Nanobody substitutions against a tail fiber assembly protein

The target, a tail fiber assembly protein from Enterobacteriaceae: MKYYFLDGAFYIDGLNNHIPDNAIEISSDEYHRLFDGQANGKIISAGNDGHPVLQEPIGLTREEEVARGEQKKQSLIDSAMQSISVLQMKLLAGRMLTDAETTRLNAVLDYIDAVQVIDTSTAPDINWPDFPVV

The starting nanobody: QVQLQESGGGLVQPGGSLRLSCAASGSTSSIRSTGWYRQAPGKQREQVATIYRRGLTGYADSVKGRFTISRDNAKNTVYLQMNSLKPEDTAVYYCNAWVLLPGGSLEKSWGQGTQVTVSS

Modelled complex:
């Protein structure tokens, strides 16, 4: 079988639709080597001469790292709020909390306050506080 | 360290009113919630009212509609407004605060108490 490459796409003669006129013929060995590399987490790209090459995956940008940090921040706050939702409903109904409930409410609220002030601009190197075990 | 001082107790006729104060001093930023307990002669101490963070309040059923707990953050003082007082409200009233300790645990701190007597 003949294998071709153009701009990140592979074409196989005999399985054929249209093969672009400027596609580069590659050997069967090169075709399989490239896909073995992709299976091992590398990226197939067009090189400067148009031939396919293996590259290491591009890491996250600074903006993407900060956005991931902001998403985790909000997720931690939402989960913590949900964990005390019954206690807050008791207070809205005018009920008093037990000693154990009061301890838990205040520990979780202190955790939420600590998470809210975390600076995510240091992503990915963020030290998240541990959720209280109470 | 947190110190609590109650005031405002006294003798009052049935149907009368009193306002108790609980002034906090020391490490007042460590206070998480503050409340009132009472102990009548021969009875166990019981929780009366508590004010939690974000201003939420809770009351014992026996005092709902008659007592109101409030907080003045500028003065570090919690108040208990007691209206429509009954003889069964006669007790020593104690201020109590939940205080965050170094290391993250919470403990109760107590005042010395103030006497409320409701009698004809």
């Amino acid at each position: 079988m003949k294998y071709y490459f153009l701009d990140g796409a592979f074409y196989i003669d005999g399985l054929n639709n249209h093969i672009p006129d400027n596609a580069i013929e590659i050997s069967s060995d090169e075709y399989h080597r490239l896909f073995d590399g992709q299976a091992n987490g590398k990226i197939i790209s067009a090189g400067n001469d148009g031939h396919p090459v293996l590259q290491e995956p591009i890491g996250l940008t600074r903006e993407e790292e900060v956005a991931r940090g902001e998403q985790k921040k909000q997720s931690l706050i939402d989960s913590a709020m949900q964990s005390i939702s019954v206690l807050q409903m008791k207070l809205l109904a005018g009920r008093m909390l037990t000693d154990a409930e009061t301890t838990r409410l205040n520990a979780v609220l202190d955790y939420i306050d600590a998470v809210q002030v975390i600076d995510t601009s240091t992503a990915p190197d963020i030290n998240w506080p541990d959720f209280p075990v109470v | 360290q947190v110190q609590l001082q109650e005031s405002g107790g006294g003798l009052v006729q049935p149907g009368g009113s009193l306002r108790l104060s609980c002034a906090a001093s020391g490490s007042t930023s460590s206070i998480r919630s503050t409340g009132w307990y009472r102990q009548a002669p021969g009875k166990q101490r019981e929780q009366v009212a508590t004010i939690y963070r974000r201003g939420l309040t809770g009351y014992a059923d026996s005092v709902k509609g008659r007592f109101t707990i409030s907080r003045d953050n500028a003065k570090n003082t919690v108040y208990l407004q007691m209206n429509s007082l009954k003889p069964e409200d006669t007790a020593v009233y104690y201020c109590n605060a939940w205080v965050l300790l170094p290391g993250g645990s919470l403990e109760k701190s107590w005042g010395q108490g103030t006497q409320v007597t409701v009698s004809s």

The site is mostly helical. The target offers hydrophobic side chains (Leu91, Met96, Leu97, Leu105, Leu109), polar ones (Thr102, Thr103, Asn106) and acidic ones (Asp99, Asp110, Asp113), which the nanobody meets with its three CDR loops and some framework. Numbering runs sequentially along each chain, and every substitution is in the nanobody. All interfaces here are computer models, and all effects on binding are predicted from them, not measured.

1. The first mutant has valine in place of Tyr59 (CDR2) and glutamine in place of Leu106 (CDR3). Tyr59 shares a backbone hydrogen bond with target Gly94, and Leu106 rests against target Thr103 and Asn106. Predicted affinity goes sharply up, making this the current lead. Val59 only grazes the target, while Gln106 hydrogen-bonds to target Asn106 and the Thr103 backbone. An amide probably suits this polar patch better than leucine, though the two substitutions are not separated.

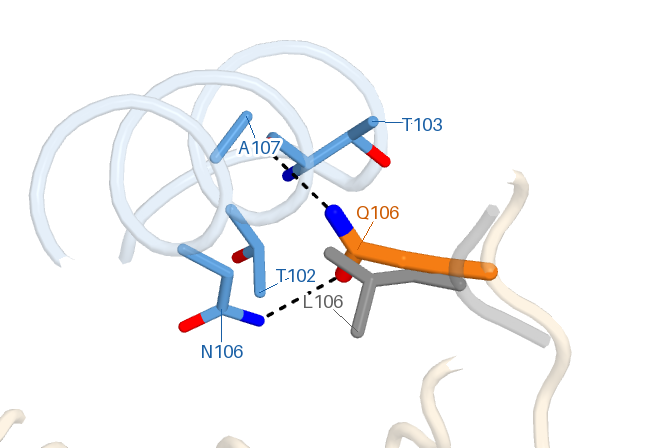
Glutamine (orange, new) in place of Leu106 (gray, old), with target Thr102, Thr103, Asn106 and Ala107 in blue. Only one of the repeated predictions is pictured each time, with dashes for its possible hydrogen bonds; some don't hold up in repeat predictions, and the text doesn't count them.

2. CDR2 takes arginine in place of Tyr52, phenylalanine in place of Arg54 and arginine in place of Thr57. Tyr52 lies against target Leu91, Leu97, Thr102 and Leu105; Arg54 meets target Leu109 and Asp113; Thr57 skims target Leu91. Should these be adopted, the target is expected to be held far more weakly. No reliable binding arrangement emerges. Putting a charge among leucines at position 52 is a plausible cause.

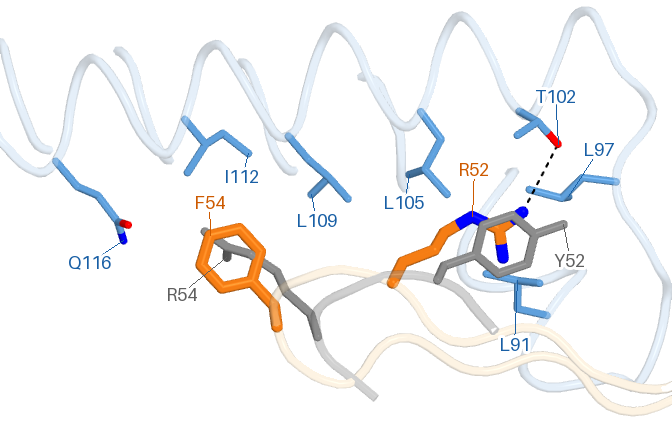
Arginine in place of Tyr52 and phenylalanine in place of Arg54, near target Leu91, Leu97, Leu105 and Leu109.

3. Next comes phenylalanine in place of both Tyr52 and CDR3's Trp98. Tyr52 occupies the target's leucine patch, and Trp98 covers target Asp99, Thr102 and Thr103. Computed binding improves, and this mutant becomes the current lead. Phe52 contacts target Leu91, Thr102, Leu105 and Asn106, while Phe98 keeps Asp99 and Thr102. Framework Gln47 gains a hydrogen bond to the target's Leu97 backbone. The smaller, less polar rings may together seat more closely.

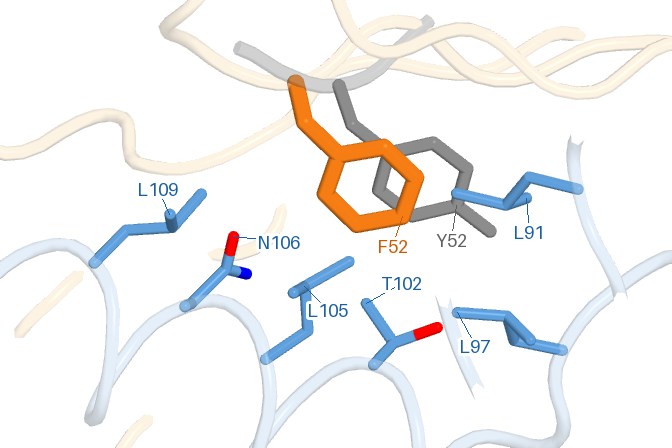
Phenylalanine in place of Tyr52, among target Leu91, Thr102, Leu105 and Asn106.

4. This mutant carries tryptophan in place of Arg53 and threonine in place of Arg54. Arg53 forms salt bridges with target Asp110 and Asp113; Arg54 bonds to target Asp113 and Gln116. Predicted affinity is far down. The nanobody shifts, leaving Trp53 against Asp110 and Thr54 without a lasting partner. Removing both positive charges probably leaves the aspartates poorly compensated.

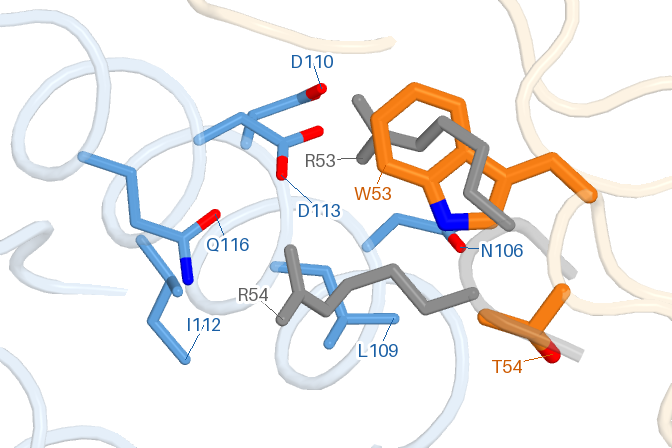
Tryptophan in place of Arg53 and threonine in place of Arg54, beside target Asp110, Asp113 and Gln116.

5. Here isoleucine stands in place of Leu56, threonine in place of Val59 and histidine in place of Lys108 (CDR3). Leu56 touches target Gln88 and Leu105, Val59 brushes target Gly94 and Met96, and Lys108 pairs with target Asp99. Were these kept, the modelled hold would be much weaker. Ile56 moves to target Leu109, Thr59 stays peripheral, and His108 hydrogen-bonds to Asp99. Histidine is mostly neutral, so the lost salt bridge is a likely contributor.

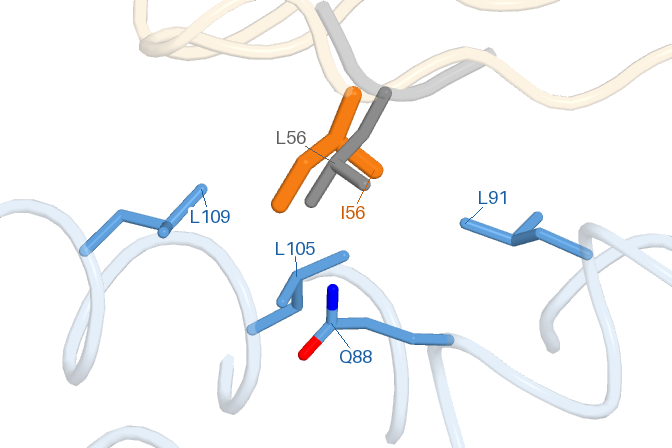
Isoleucine in place of Leu56, with target Gln88, Leu91, Leu105 and Leu109.

6. The substitutions are serine in place of Arg32 (CDR1), tyrosine in place of Phe52 and tryptophan in place of Arg54. Arg32 lies along target Asn106 and pairs with Asp110, Phe52 sits on the leucine patch, and Arg54 reaches target Asp113 and Gln116. Computed binding deteriorates greatly versus the current lead. The nanobody cannot be placed with confidence. Earlier leads accommodate Tyr52, so suspicion falls more on the lost charges or the bulky tryptophan.

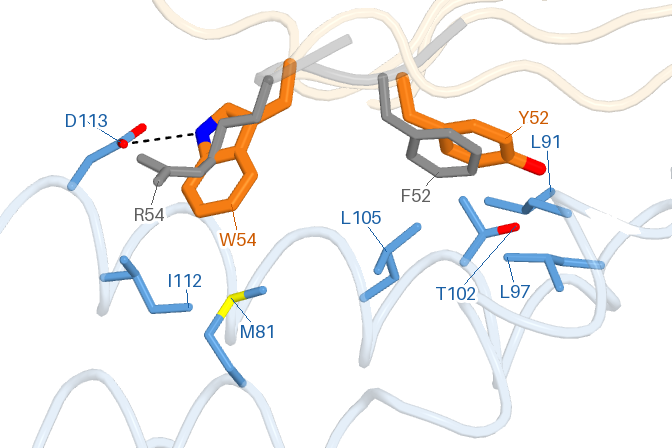
Tyrosine in place of Phe52 and tryptophan in place of Arg54, near target Leu91, Leu105, Ile112 and Asp113.

7. Now consider histidine in place of Arg32 and threonine in place of Gln106. Both old residues touch target Asn106, with Arg32 also engaging target Asp110 and Gln106 target Thr103. Predicted affinity goes down. The nanobody docks differently, with His32 on target Ala114 and Thr106 on target Ile118 and Asn127. The shorter side chains may be unable to maintain the original polar links.

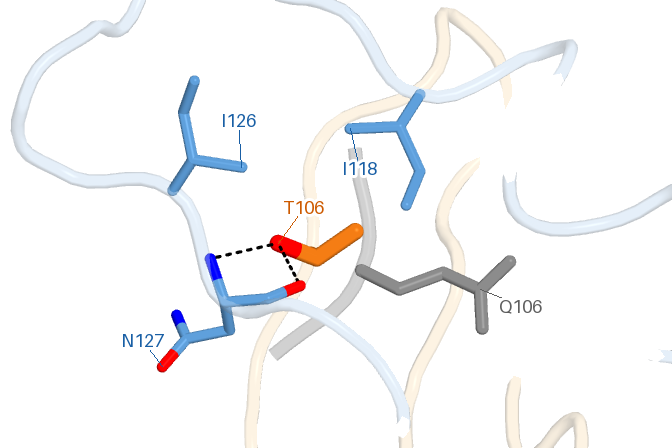
Threonine in place of Gln106, near target Ile118, Ile126 and Asn127, with the earlier nanobody overlaid on the mutant's pose.

8. CDR2 receives threonine in place of Arg54 and phenylalanine in place of Thr57. Arg54 bonds to target Asp113 and Gln116, whereas Thr57 hardly reaches target Leu91. Should these be adopted, the target is predicted to be held about as tightly, so the current lead stays. Thr54 contacts target Leu109, and Phe57 remains marginal. The salt bridge from position 54 seems dispensable, although new hydrogen bonds, from nanobody Tyr37 to target Asp99 and from nanobody Val59 to target Gly94, may compensate.

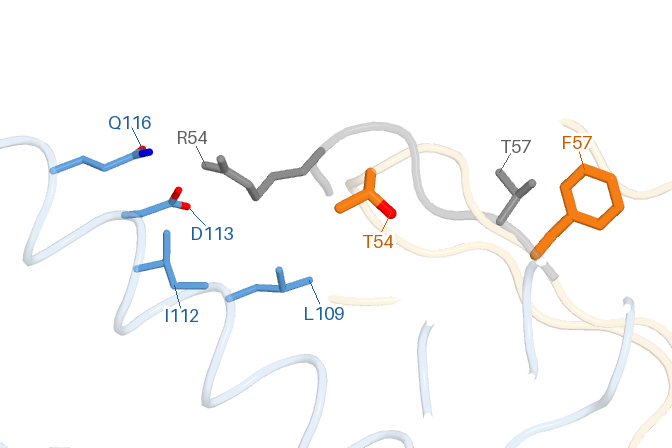
Threonine in place of Arg54 and phenylalanine in place of Thr57, with target Leu109, Ile112, Asp113 and Gln116.

9. This mutant combines histidine in place of Arg32, aspartate in place of Ser33 and phenylalanine in place of Leu100. Arg32 pairs with target Asp110, Ser33 hydrogen-bonds to target Asn106, and CDR3's Leu100 just brushes Asp110. Modelled binding falls far below the current lead's. There is no trustworthy structure to inspect, but removing a positive charge and adding a negative one near an acidic surface is probably unfavorable.

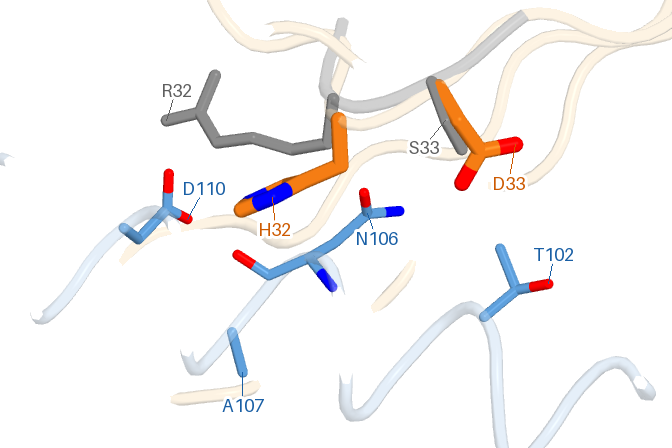
Histidine in place of Arg32 and aspartate in place of Ser33, overlaid on the earlier pose beside target Asn106 and Asp110.

10. Tyrosine returns in place of Val59, with arginine in place of Lys108. Val59 lightly touches target Gly94 and Met96, and Lys108 forms a salt bridge with target Asp99. Predicted affinity is steeply down. Tyr59 has no stable contact, and Arg108 instead meets target Asn127, Trp128 and Asp130, outside the original site. Charge alone may not suffice at position 108, though losing Val59 could also matter.

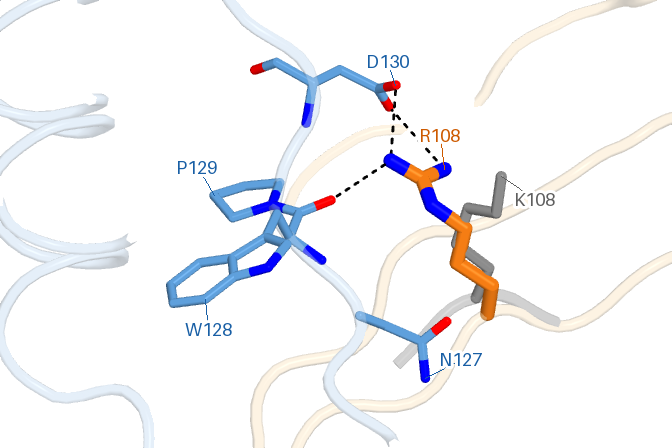
Arginine in place of Lys108, near target Asn127, Trp128 and Asp130, with the earlier nanobody overlaid on the mutant's pose.

11. Take isoleucine in place of Arg32, asparagine in place of Gly58 (CDR2) and methionine in place of Phe98. Arg32 engages target Asn106 and Asp110, Gly58 skims target Leu91 and Met96, and Phe98 covers target Asp99 and Thr102. If these were adopted, the expected hold would be far weaker. The model settles on no dependable placement. Losing the salt bridge, the flat ring or glycine's flexibility could each contribute.

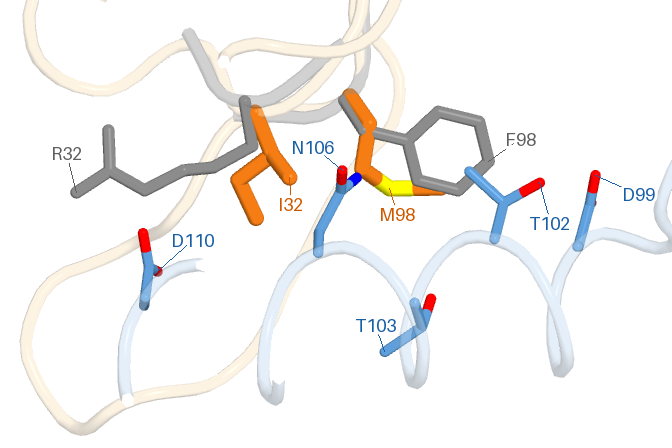
Isoleucine in place of Arg32 and methionine in place of Phe98, overlaid on the earlier pose near target Asp99, Thr102 and Asp110.

12. This mutant has glutamate in place of Arg32, the partner of target Asp110, and serine in place of Phe52, which lies against target Leu91 and Leu105. Computed binding deteriorates severely versus the current lead, and the complex is too uncertain to read. Glutamate would probably repel Asp110, while serine offers the leucines little hydrophobic surface.

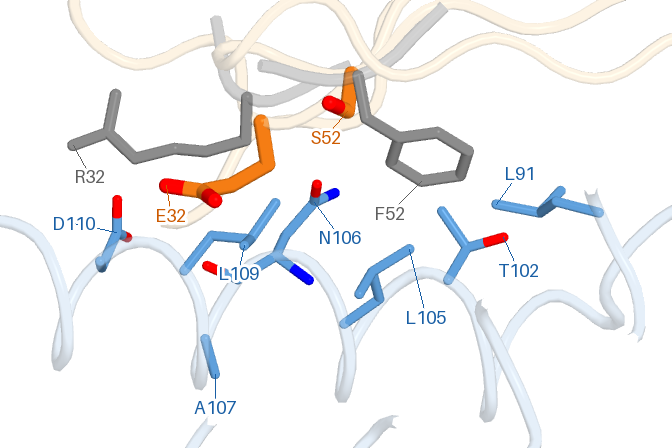
Serine in place of Phe52 and glutamate in place of Arg32, overlaid on the earlier pose near target Leu91, Leu105 and Asp110.

13. Asparagine goes in place of Arg53 and serine in place of Phe98. Arg53 bridges target Asp110 and Asp113, and Phe98 rests on target Asp99 and Thr102. Predicted affinity is down by a wide margin. Asn53 makes no consistent contact, and Ser98 only grazes target Thr102 and Asn106. Both seem too short for these positions, and asparagine also lacks the charge.

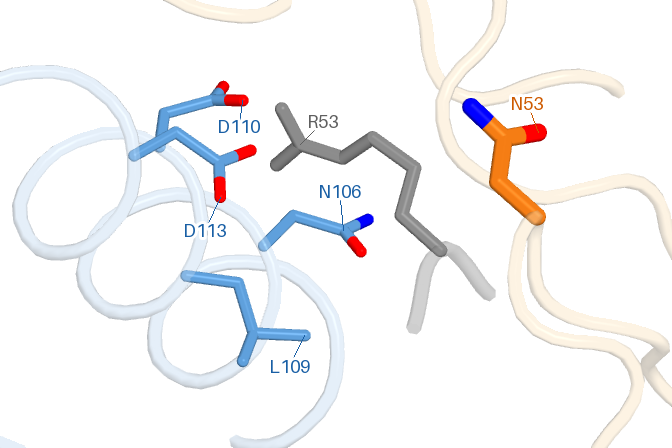
Asparagine in place of Arg53, with target Asn106, Leu109, Asp110 and Asp113.

14. CDR2 takes lysine in place of Arg53, phenylalanine in place of Arg54 and isoleucine in place of Leu56. Between them the arginines pair with target Asp110 and Asp113, while Leu56 touches target Gln88 and Leu105. Should these be adopted, the target is predicted to be held more tightly, and the mutant becomes the current lead. Lys53 keeps both salt bridges, Phe54 lies across target Leu109, Ile112 and Asp113, and Ile56 joins it on Leu109. Covering this hydrophobic spot while preserving charge pairing may explain the combined gain.

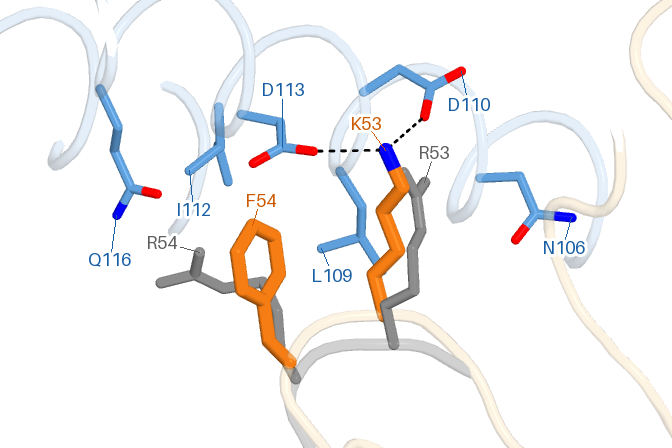
Lysine in place of Arg53 and phenylalanine in place of Arg54, beside target Leu109, Asp110, Ile112 and Asp113.

15. Arginine returns in place of Phe54, with threonine in place of both Gly103 and Ser105. Phe54 covers target Leu109, Ile112 and Asp113; the two CDR3 residues have no lasting contact. Computed binding holds about steady versus the current lead, which is retained. Arg54 touches Ile112 and bonds to target Asp113 and Gln116, while neither threonine engages. Polar bonds apparently offset the lost ring, suggesting that Phe54 alone does not explain the previous gain.

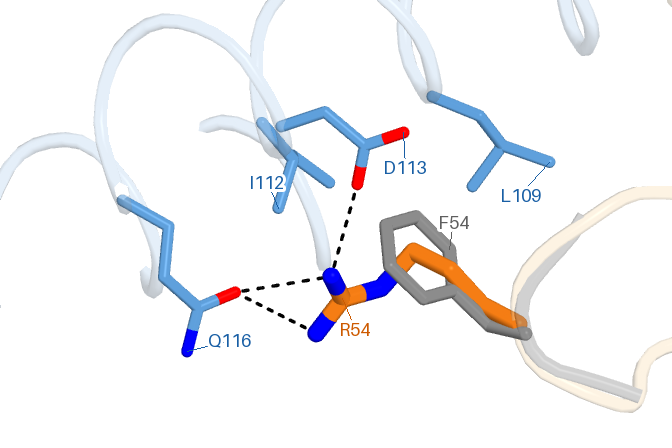
Arginine in place of Phe54, with target Leu109, Ile112, Asp113 and Gln116.

The best design is mutant 14, which inherits the substitutions of mutants 1 and 3 and is predicted to bind far better than the start: QVQLQESGGGLVQPGGSLRLSCAASGSTSSIRSTGWYRQAPGKQREQVATIFKFGITGVADSVKGRFTISRDNAKNTVYLQMNSLKPEDTAVYYCNAFVLLPGGSQEKSWGQGTQVTVSS

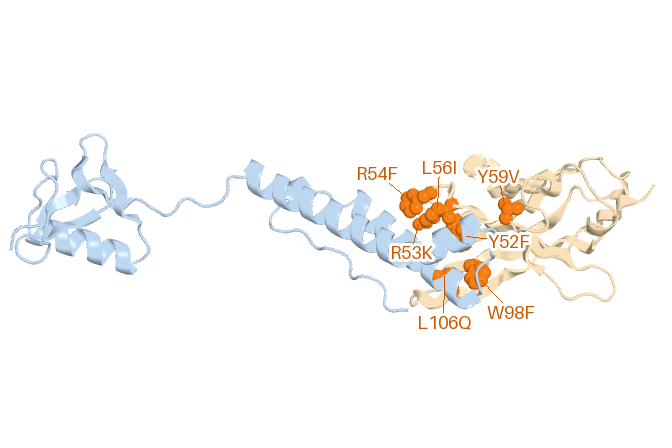
The final complex, with the target pale blue, the nanobody pale orange and side chains that differ from the start as orange spheres.

The predictions favor a nanobody that answers the target's aspartates with positive charge: arginine at 32 for Asp110, lysine or arginine at 53 for Asp110 and Asp113, and lysine at 108 for Asp99. They also favor phenylalanine at 52 on the leucine patch, phenylalanine at 98 over target Thr102, and glutamine at 106 for hydrogen bonds. Position 54 accepts phenylalanine or arginine, and the best design also carries Ile56 and Val59. Because substitutions always come in groups, these individual preferences are inferences. Predicted binding suffers in mutants that replace Arg32 or Lys108, remove the charge at 53, or give up the ring at 52 or 98.